The target was the conjugal transfer protein TrbH from Campylobacter, or possibly one domain of it. Its binding site consisted mainly of β-strands and neighbouring loops, with aromatic side chains lying among polar and charged ones.

Target sequence: MKRIIFISLMALCFTGCAKFNPQYFNSTIERQTQSINFNILADDMVDFISINFLANTTTFYIHTDDLDKNFYDYLTNKLRNKGYAISDNSSIKGLTFLSYNIFEQDNKIYLSYNLDEKKVSRAYEIIDNKPVPIGNITTFNFNN

Starting minibinder, 73 residues: DDKEFEEYVKKFEKYAKPEELVAAMFDILKYNFALKKLKESKNEKKKKRYEKIMENVLKEMKEMLEFIEKKQQ

Backbone model:
């Protein structure tokens, strides 16, 4: 039974239509300036998520091997405060897979995050040791 | 070898709508950032980290292109 289900899931991944791809669920943060607080980025993420995803029907799985636990804790606490559930078990059905990728380069910060097959991105400039948005949020695969 | 990456960039430039191209630009920036860090790193553990980031970006670019191509059918 599990082997048949596993083979079917592998076939879906090969077609490129699969909702689930574990390779890019890994969240990463690449800092250049250690003193900069990325909580503003988490605030932007949660604001966008709260407008586009119903809290009572959305449970996130967030996979990170990254050691930036402070950002993860801030993000997850803020999501929980908005009513979202967060699972530590990726095998539960009905999960929305969330991964975030943040990298700092040349006095800019680039945020990108995936919500299953949907992608959201924003760029920030560092002004007075704070991330300040450079422009609007960019979305991929939101049907608009 | 950057052949796969350059092939995907060319496909985004040719087939992506403006909003899809902007989303792809974040992946392009992330790939080039990781490549720079890979070349600068002397620690094998850090090198493996940046190689994994580049691999994941390529997979994401491929899946985005597959989505774009299916919409055109």
């Amino acid at each position: 039974m599990k082997r048949i289900i596993f083979i079917s899931l592998m076939a879906l991944c090969f077609t490129g239509c699969a909702k689930f791809n574990p390779q890019y669920f890994n969240s990463t943060i690449e800092r250049q300036t250690q003193s900069i607080n990325f909580n503003i980025l988490a605030d932007d993420m949660v604001d966008f998520i709260s407008i586009n995803f119903l809290a009572n029907t959305t449970t996130f799985y967030i996979h990170t091997d990254d050691l930036d636990k402070n950002f993860y804790d801030y993000l997850t606490n803020k999501l929980r405060n908005k009513g979202y559930a967060i699972s530590d078990n990726s095998s539960i059905k009905g999960l929305t897979f969330l991964s975030y990728n943040i990298f700092e380069q040349d006095n800019k910060i680039y945020l990108s995050y995936n919500l299953d097959e949907k992608k959201v991105s924003r760029a920030y400039e560092i002004i007075d040791n704070k991330p300040v948005p450079i422009g609007n949020i960019t979305t991929f695969n939101f049907n608009n | 070898d950057d052949k796969e990456f350059e092939e995907y960039v060319k496909k985004f430039e040719k087939y992506a709508k403006p909003e899809e191209l902007v989303a792809a630009m974040f992946d392009i920036l992330k790939y080039n950032f990781a490549l720079k860090k890979l070349k600068e790193s002397k620690n094998e553990k850090k090198k493996k980290r940046y190689e994994k980031i580049m691999e994941n970006v390529l997979k994401e670019m491929k899946e985005m292109l597959e989505f774009i191509e299916k919409k055109q059918q």

All structures and outcomes here were predicted computationally, and none was measured in an experiment. Each design was made from, and compared with, the best design so far, called the template.

The starting binder used two helices at the interface. Helix 2 carried the positions discussed from 19 to 37, and helix 3 those from 49 to 70. Residues belong to the binder unless identified as the target's.

## Design 1: p.Phe33Lys

Phe33, on helix 2, rested against target Glu30, Phe103 and Gln105. With p.Phe33Lys applied, predicted binding was greatly reduced. The binder could not be placed reliably, suggesting that a flexible, charged chain was a poor substitute for a ring beside target Phe103.

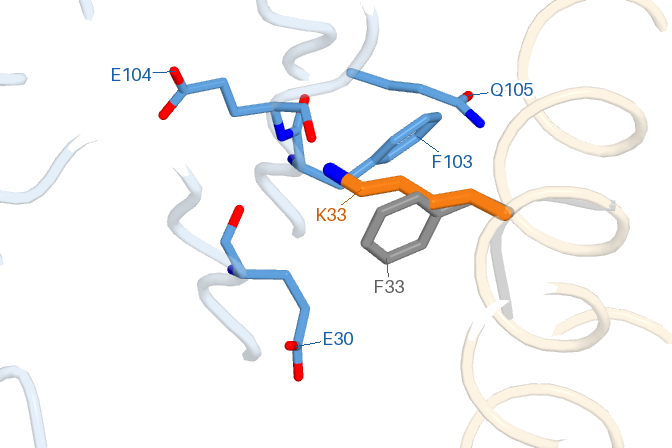
p.Phe33Lys overlaid on the template's pose, with the old side chain gray, the new one orange, and target Glu30, Phe103, Glu104 and Gln105 blue. The close-ups each come from a single predicted structure, whose polar contacts are dashed; some don't hold up in repeat predictions, and the text doesn't count them.

## Design 2: p.Glu19Ser/p.Lys70Met

Glu19 grazed target Thr138 and Thr139, and Lys70 grazed target Thr15. With both replaced, the binder was predicted to bind less readily. Ser19 kept the faint contacts, Met70 had no consistent partner, and Glu63 lost its packing against target Tyr24. These small changes did not clearly explain the decline.

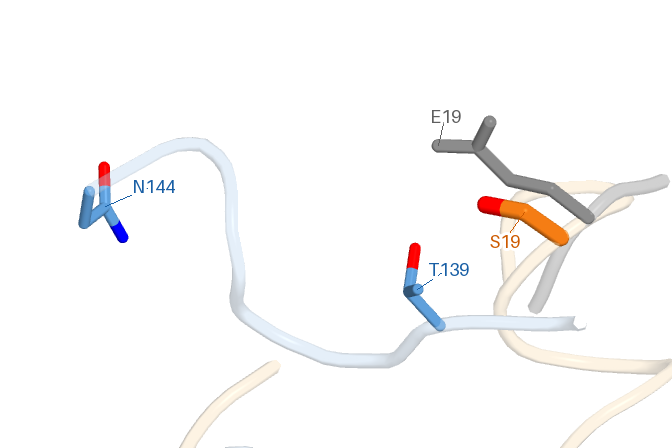
p.Glu19Ser with target Thr139 and Asn144.

## Design 3: p.Glu20Asp/p.Ala23Pro/p.Met64Glu

Glu20 and Met64 both lay against target Phe140, while Ala23 brushed target Lys119, Thr138 and Phe140. The combination was modelled as strongly affinity-reducing, and no dependable complex emerged. Proline may have distorted helix 2, and a charge at position 64 may have suited the aromatic surface poorly, but the effects could not be separated.

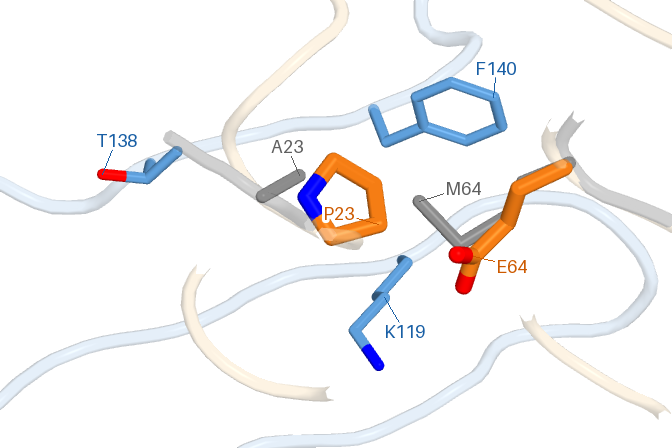
p.Ala23Pro/p.Met64Glu overlaid on the template's pose, with target Lys119, Thr138 and Phe140.

## Design 4: p.Glu66Ala/p.Lys70Leu

Near the end of helix 3, Glu66 had no regular partner and Lys70 only just reached target Thr15. This variant gave a large predicted affinity loss. Its position on the target was uncertain, a result that the sparse original contacts did not explain.

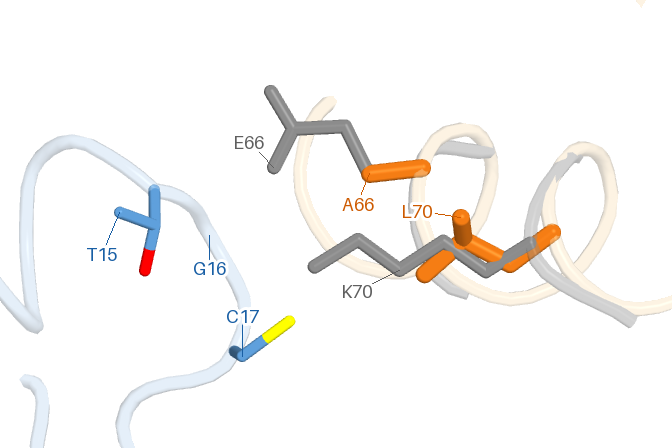
p.Glu66Ala/p.Lys70Leu overlaid on the template's pose, with target Thr15, Gly16 and Cys17.

## Design 5: p.Arg49Met/p.Phe67Gln

Arg49 formed a salt bridge with target Glu30, and Phe67 leaned on target Phe140. The variant was predicted to leave the binder far less able to bind, with no well-defined bound arrangement. Removing a charge pair, putting a polar amide against an aromatic ring, or both could have been responsible.

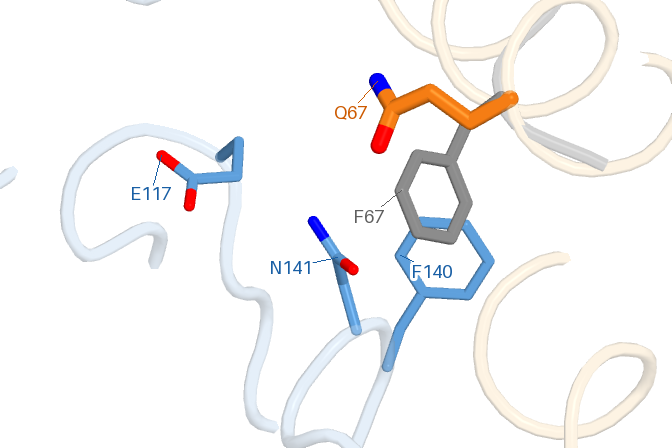
p.Phe67Gln overlaid on the template's pose, with target Glu117, Phe140 and Asn141.

## Design 6: p.Glu20Val/p.Lys36Asn/p.Glu60Tyr

Glu20 touched target Phe140, and Lys36 skimmed target Gln105. Glu60 hydrogen-bonded to target Asn114 and formed a salt bridge with target Lys119. The binder with these substitutions was a much weaker predicted hit than the template and could not be positioned with confidence. Bulky, neutral tyrosine could not preserve the salt bridge, a plausible cause, although the other substitutions may have contributed.

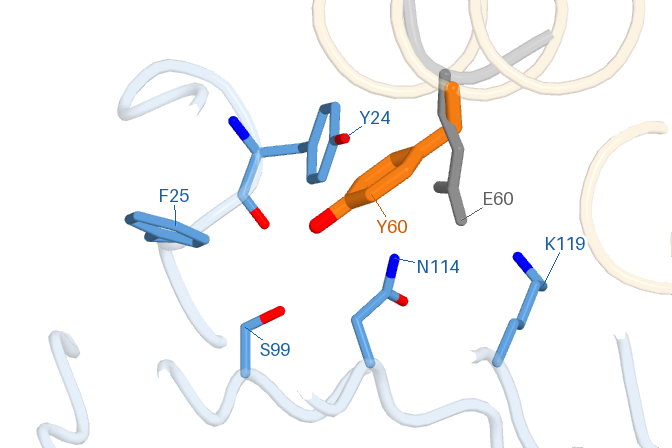
p.Glu60Tyr overlaid on the template's pose, with target Tyr24, Phe25, Asn114 and Lys119.

## Design 7: p.Glu20Ile/p.Glu66Ala/p.Ile68Thr

Glu20 and Ile68 met target Phe140 from different helices, while Glu66 made no lasting contact. With all three substitutions applied, modelled binding was sharply reduced. No new contacts could be assigned. Smaller, more polar threonine may have covered the target's ring less well, though positions 20 and 66 had also changed in earlier losses.

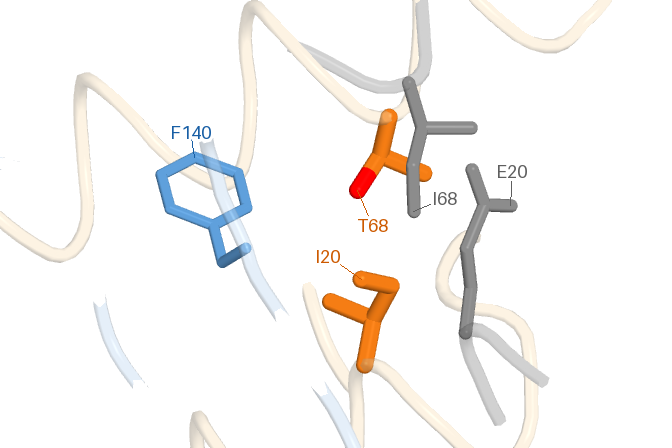
p.Glu20Ile/p.Ile68Thr with target Phe140.

## Design 8: p.Tyr50Arg/p.Ile68Met

Tyr50 lay against target Glu30 and hydrogen-bonded to it, and Ile68 contacted target Phe140. The altered binder was expected to bind far less readily, and its placement was unresolved. Arginine can pair with glutamate, but any such benefit was apparently outweighed, perhaps by changes in shape at either position.

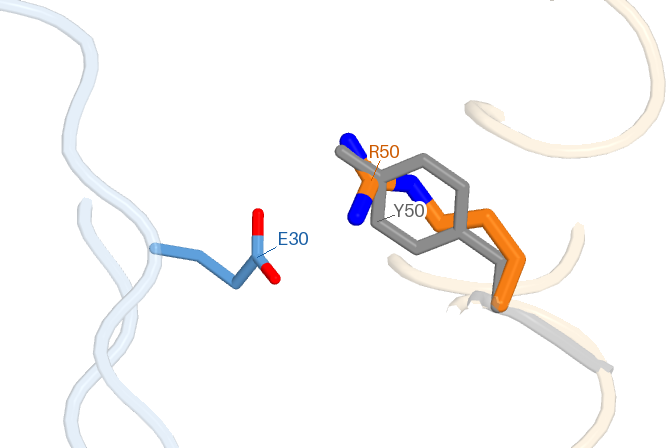
p.Tyr50Arg overlaid on the template's pose, with target Glu30.

## Design 9: p.Phe33His

Phe33, nestled against target Glu30, Phe103 and Gln105, became histidine. The substitution was computed to be roughly affinity-neutral, and the template stayed unchanged. His33 kept the same partners. Set beside the lysine of design 1, this suggested that the position needed a flat ring but tolerated some polarity.

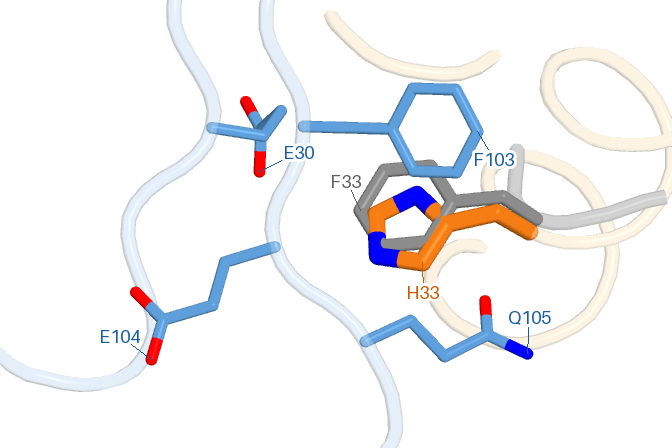
p.Phe33His with target Glu30, Phe103, Glu104 and Gln105.

## Design 10: p.Val22Ile/p.Phe33His/p.Phe67Val

Val22 sat against target Thr138, Phe33 against target Glu30, Phe103 and Gln105, and Phe67 against target Phe140. This variant gave a predicted affinity gain and became the template, carrying all three substitutions forward.

Ile22 retained target Thr138, His33 retained target Phe103 and Gln105, and Val67 touched target Asn141 as well as Phe140. Elsewhere, Glu19 gained a hydrogen bond to target Thr139, and Met64 reached target Lys119. Since histidine alone had been neutral, the aliphatic substitutions probably contributed, perhaps by letting the helices seat better, but neither was isolated.

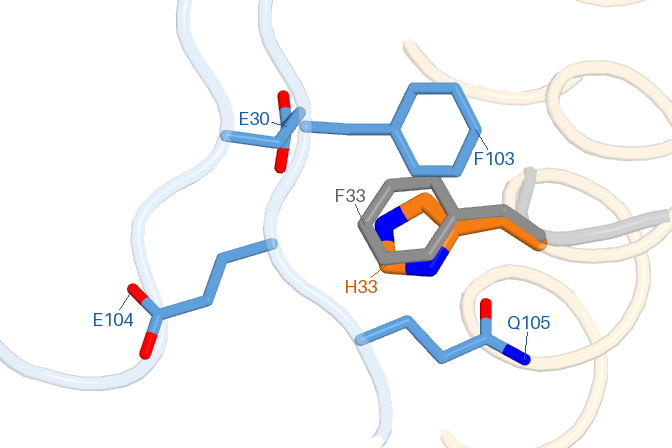
p.Phe33His in design 10, with target Glu30, Phe103, Glu104 and Gln105.

## Design 11: p.Asp27Leu/p.His33Lys/p.Glu63Gln

Asp27 formed a salt bridge with target Lys119, His33 lay against target Phe103 and Gln105, and Glu63 now only brushed target Asn21 and Gln23. The variant was expected to leave the binder much less able to bind. No trustworthy complex resulted. Lysine at 33 had already been damaging alone, and losing the salt bridge may have added to the cost.

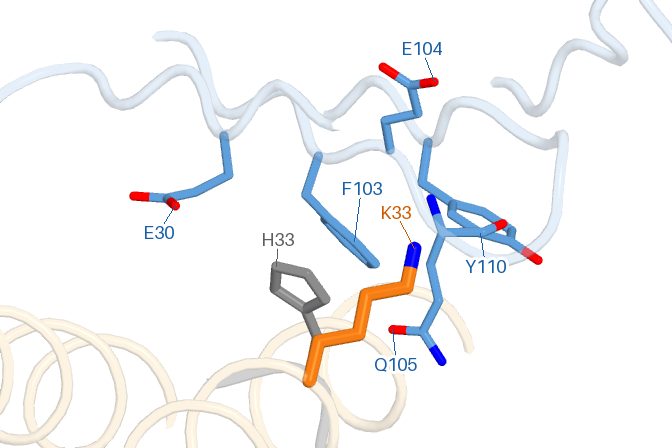
p.His33Lys overlaid on the template's pose, with target Glu30, Phe103, Gln105 and Tyr110.

## Design 12: p.Phe26Trp/p.Arg49Leu

Phe26 covered target Tyr110, Ser121, Arg122 and Ala123 on the strands, while Arg49 paired with target Glu30. This binder was a far weaker predicted hit than the template.

Trp26 kept those partners and added target Thr138, whereas Leu49 had none. His33 gained a hydrogen bond to target Glu30, but those from Glu19 to target Thr139 and from Lys30 to target Asn101 disappeared. The larger ring may have disturbed the seating of helix 2, although it was not tested alone.

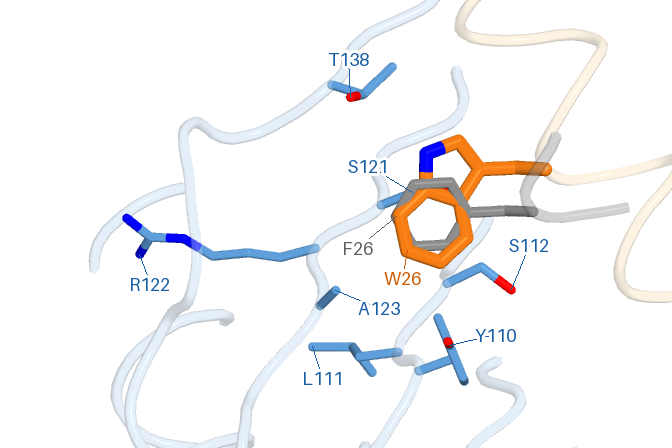
p.Phe26Trp with target Tyr110, Ser121, Arg122, Ala123 and Thr138.

## Design 13: p.Arg49Met/p.Glu63Leu

Arg49 held its salt bridge to target Glu30, and Glu63 lightly touched target Asn21 and Gln23. With both substitutions applied, predicted binding was about maintained, and the template was kept.

Neither new side chain engaged the target consistently. His33 gained a hydrogen bond to target Glu30, possibly compensating, while Leu29 lost contact with target Phe103. The salt bridge thus seemed dispensable here, which shifted suspicion toward p.Phe67Gln in design 5 and p.Phe26Trp in design 12.

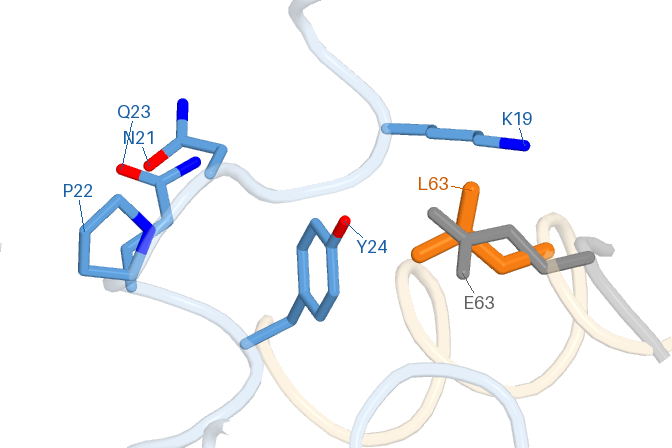
p.Glu63Leu with target Asn21, Pro22, Gln23 and Tyr24.

## Design 14: p.Phe26Met/p.Tyr50Ala

Phe26 spanned target Tyr110 and Ser121 to Ala123, and Tyr50 both packed against and hydrogen-bonded to target Glu30. Without these two rings, the binder was predicted to bind much less readily.

It shifted on the target. Met26 reached only target Tyr110 and Ser121, and Ala50 had no stable contact. Glu19 also lost its hydrogen bonding to target Thr139, and Val67 left target Asn141. One or both rings probably helped hold the binder in register.

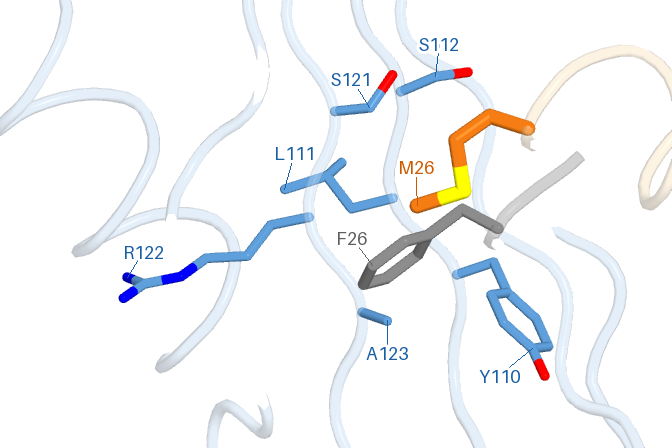
p.Phe26Met with target Tyr110, Ser121, Arg122 and Ala123.

## Design 15: p.Glu63Phe

Glu63, on helix 3, made only glancing contact with target Asn21 and Gln23. Its replacement was modelled as affinity-enhancing, and this design became the template.

Phe63 settled against the target's loop residues Phe20 and Glu117, and Lys30 gained a hydrogen bond to target Thr28. Leucine had found no firm contact here in design 13, so the reach and flat face of the ring probably mattered more than hydrophobicity alone.

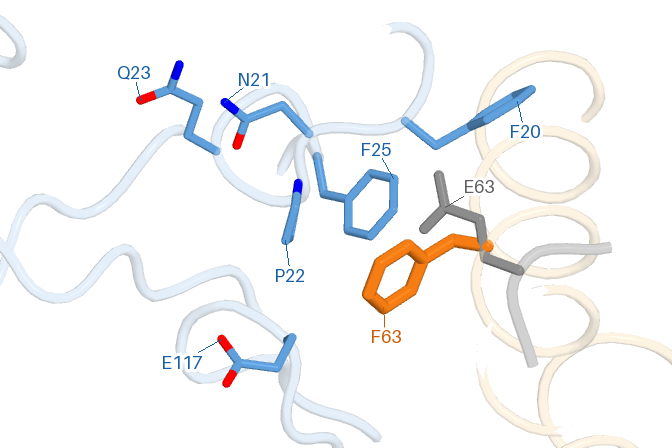
p.Glu63Phe with target Phe20, Asn21, Gln23, Phe25 and Glu117.

## Design 16: p.Lys59Met

Lys59, one helical turn from Phe63, had no persistent target partner. The variant was predicted to leave the binder about as able to bind, and it was not carried forward. Met59 touched target Lys19, Phe20 and Phe25, and Phe26 added target Leu111. Why the extra packing brought no benefit was unclear.

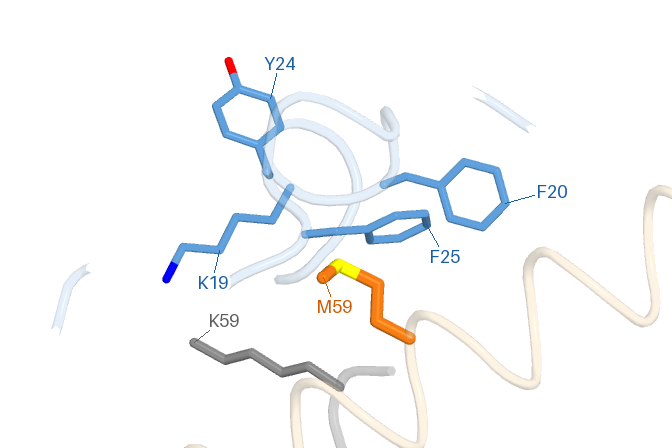
p.Lys59Met with target Lys19, Phe20, Tyr24 and Phe25.

## Design 17: p.Ile22Thr/p.His33Lys

Ile22 rested on target Thr138, and His33 in this template contacted target Glu30, Phe103 and Gln105. The resulting binder was a far weaker computed hit than the template.

The binder moved, Thr22 lost its partner, and Lys33 merely grazed target Glu30. Tyr50 came away from target Glu30, as did Ile53 from target Thr28. This again fitted a need for a ring at 33, though reduced nonpolar surface at 22 may also have mattered.

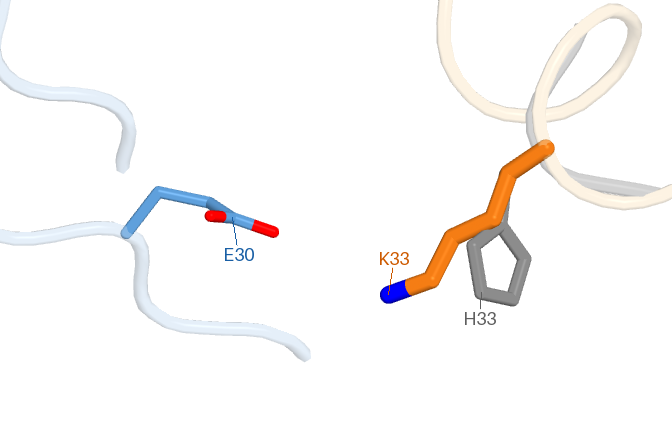
p.His33Lys with target Glu30, the template binder overlaid on the new pose.

## Design 18: p.Lys30Arg/p.Tyr50Gln

The binder's Lys30 hydrogen-bonded to target Thr28 and Asn101 and lay along target Asn101 and Phe103. Tyr50 packed against and hydrogen-bonded to target Glu30. The variant gave a predicted affinity gain, and both substitutions entered the template.

Arg30 kept the contacts with target Asn101 and Phe103, but lost the bond to target Thr28 and approached the like charge of target Lys119. Gln50 kept only the hydrogen bond. Elsewhere, Lys37 formed a salt bridge with target Glu30, Ile53 moved from target Thr28 to target Glu30, and Glu60 gained a hydrogen bond to target Asn101. The benefit may have come from these neighbouring rearrangements, and neither substitution could be credited alone.

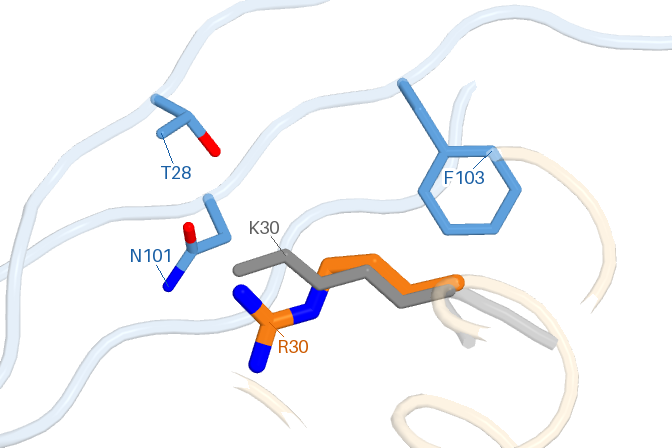
p.Lys30Arg with target Thr28, Asn101 and Phe103.

## Design 19: p.Glu19Tyr/p.Phe26Tyr

Glu19 now only skimmed target Thr138, while Phe26 covered target Tyr110 and Ser121 to Ala123. With both tyrosines introduced, modelled binding was essentially maintained, and the template stood.

Tyr19 made marginal contact with target Thr138 and Thr139. Tyr26 lay against target Tyr110, Ser121 and Arg122 and hydrogen-bonded to the backbone of target Ala123. Its ring presumably preserved the fit, and the new bond may only have repaid the cost of removing water from the hydroxyl.

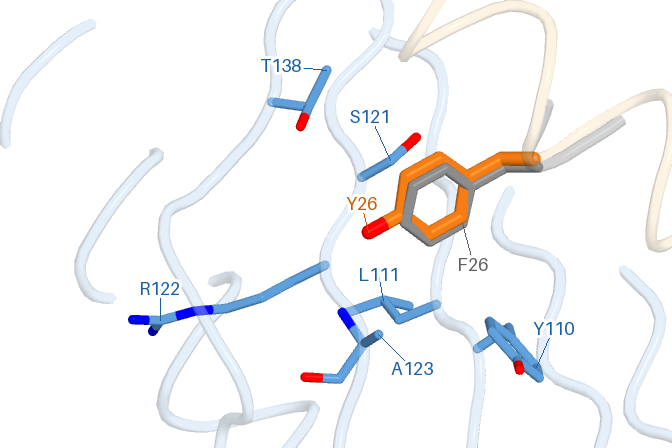
p.Phe26Tyr with target Tyr110, Ser121, Arg122 and Ala123.

## What the predictions favored

Design 18 was the best overall, with a confidently modelled interface and far better predicted binding than the start. It carried p.Val22Ile/p.Lys30Arg/p.Phe33His/p.Tyr50Gln/p.Glu63Phe/p.Phe67Val.

Final sequence: DDKEFEEYVKKFEKYAKPEELIAAMFDILRYNHALKKLKESKNEKKKKRQEKIMENVLKEMKFMLEVIEKKQQ

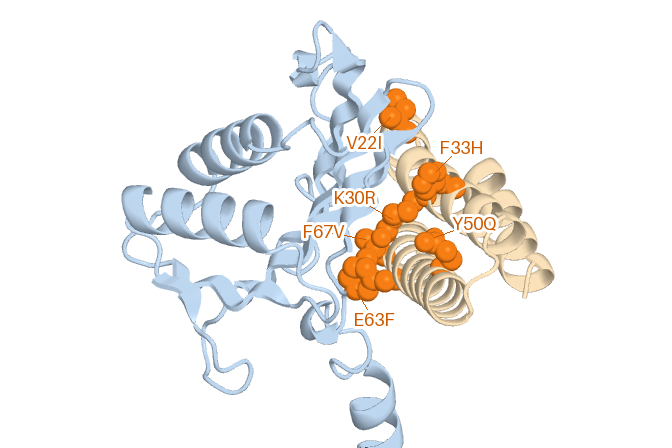
The whole final complex, with the target pale blue, the binder pale orange, and side chains that differ from the start as orange spheres.

On helix 2, the predictions favored two rings against the target's strands: phenylalanine or tyrosine at 26, over target Tyr110 and Ser121 to Ala123, and histidine or phenylalanine at 33, beside target Phe103 and Gln105. Aliphatic side chains supported them, with Ile22 on target Thr138 and Leu29 on target Phe103 and Tyr110.

On helix 3, they favored an aromatic ring at 63, which ended among target Phe20, Pro22, Phe25 and Glu117. They also favored nonpolar cover for target Phe140, supplied by Met64, Val67 and Ile68, with Glu20 packing alongside from helix 2.

Around this packing, the favored design kept a polar network. Acidic Asp27 and Glu60 paired with target Lys119, Arg30 and Glu60 hydrogen-bonded to target Asn101, and Glu60 also bonded to target Asn114. Target Glu30 received a hydrogen bond from Gln50 and salt bridges from Lys37 and the apparently replaceable Arg49.

The clearest thing to avoid was lysine at 33. On the weaker evidence of combined substitutions, the predictions also disfavored tryptophan or methionine at 26, proline within helix 2, polar replacements at 22, 64, 67 or 68, arginine or alanine at 50, and loss of the acids facing target Lys119. Positions 20, 66 and 70 deserved caution too, because every design that changed them lost predicted affinity despite their modest contacts.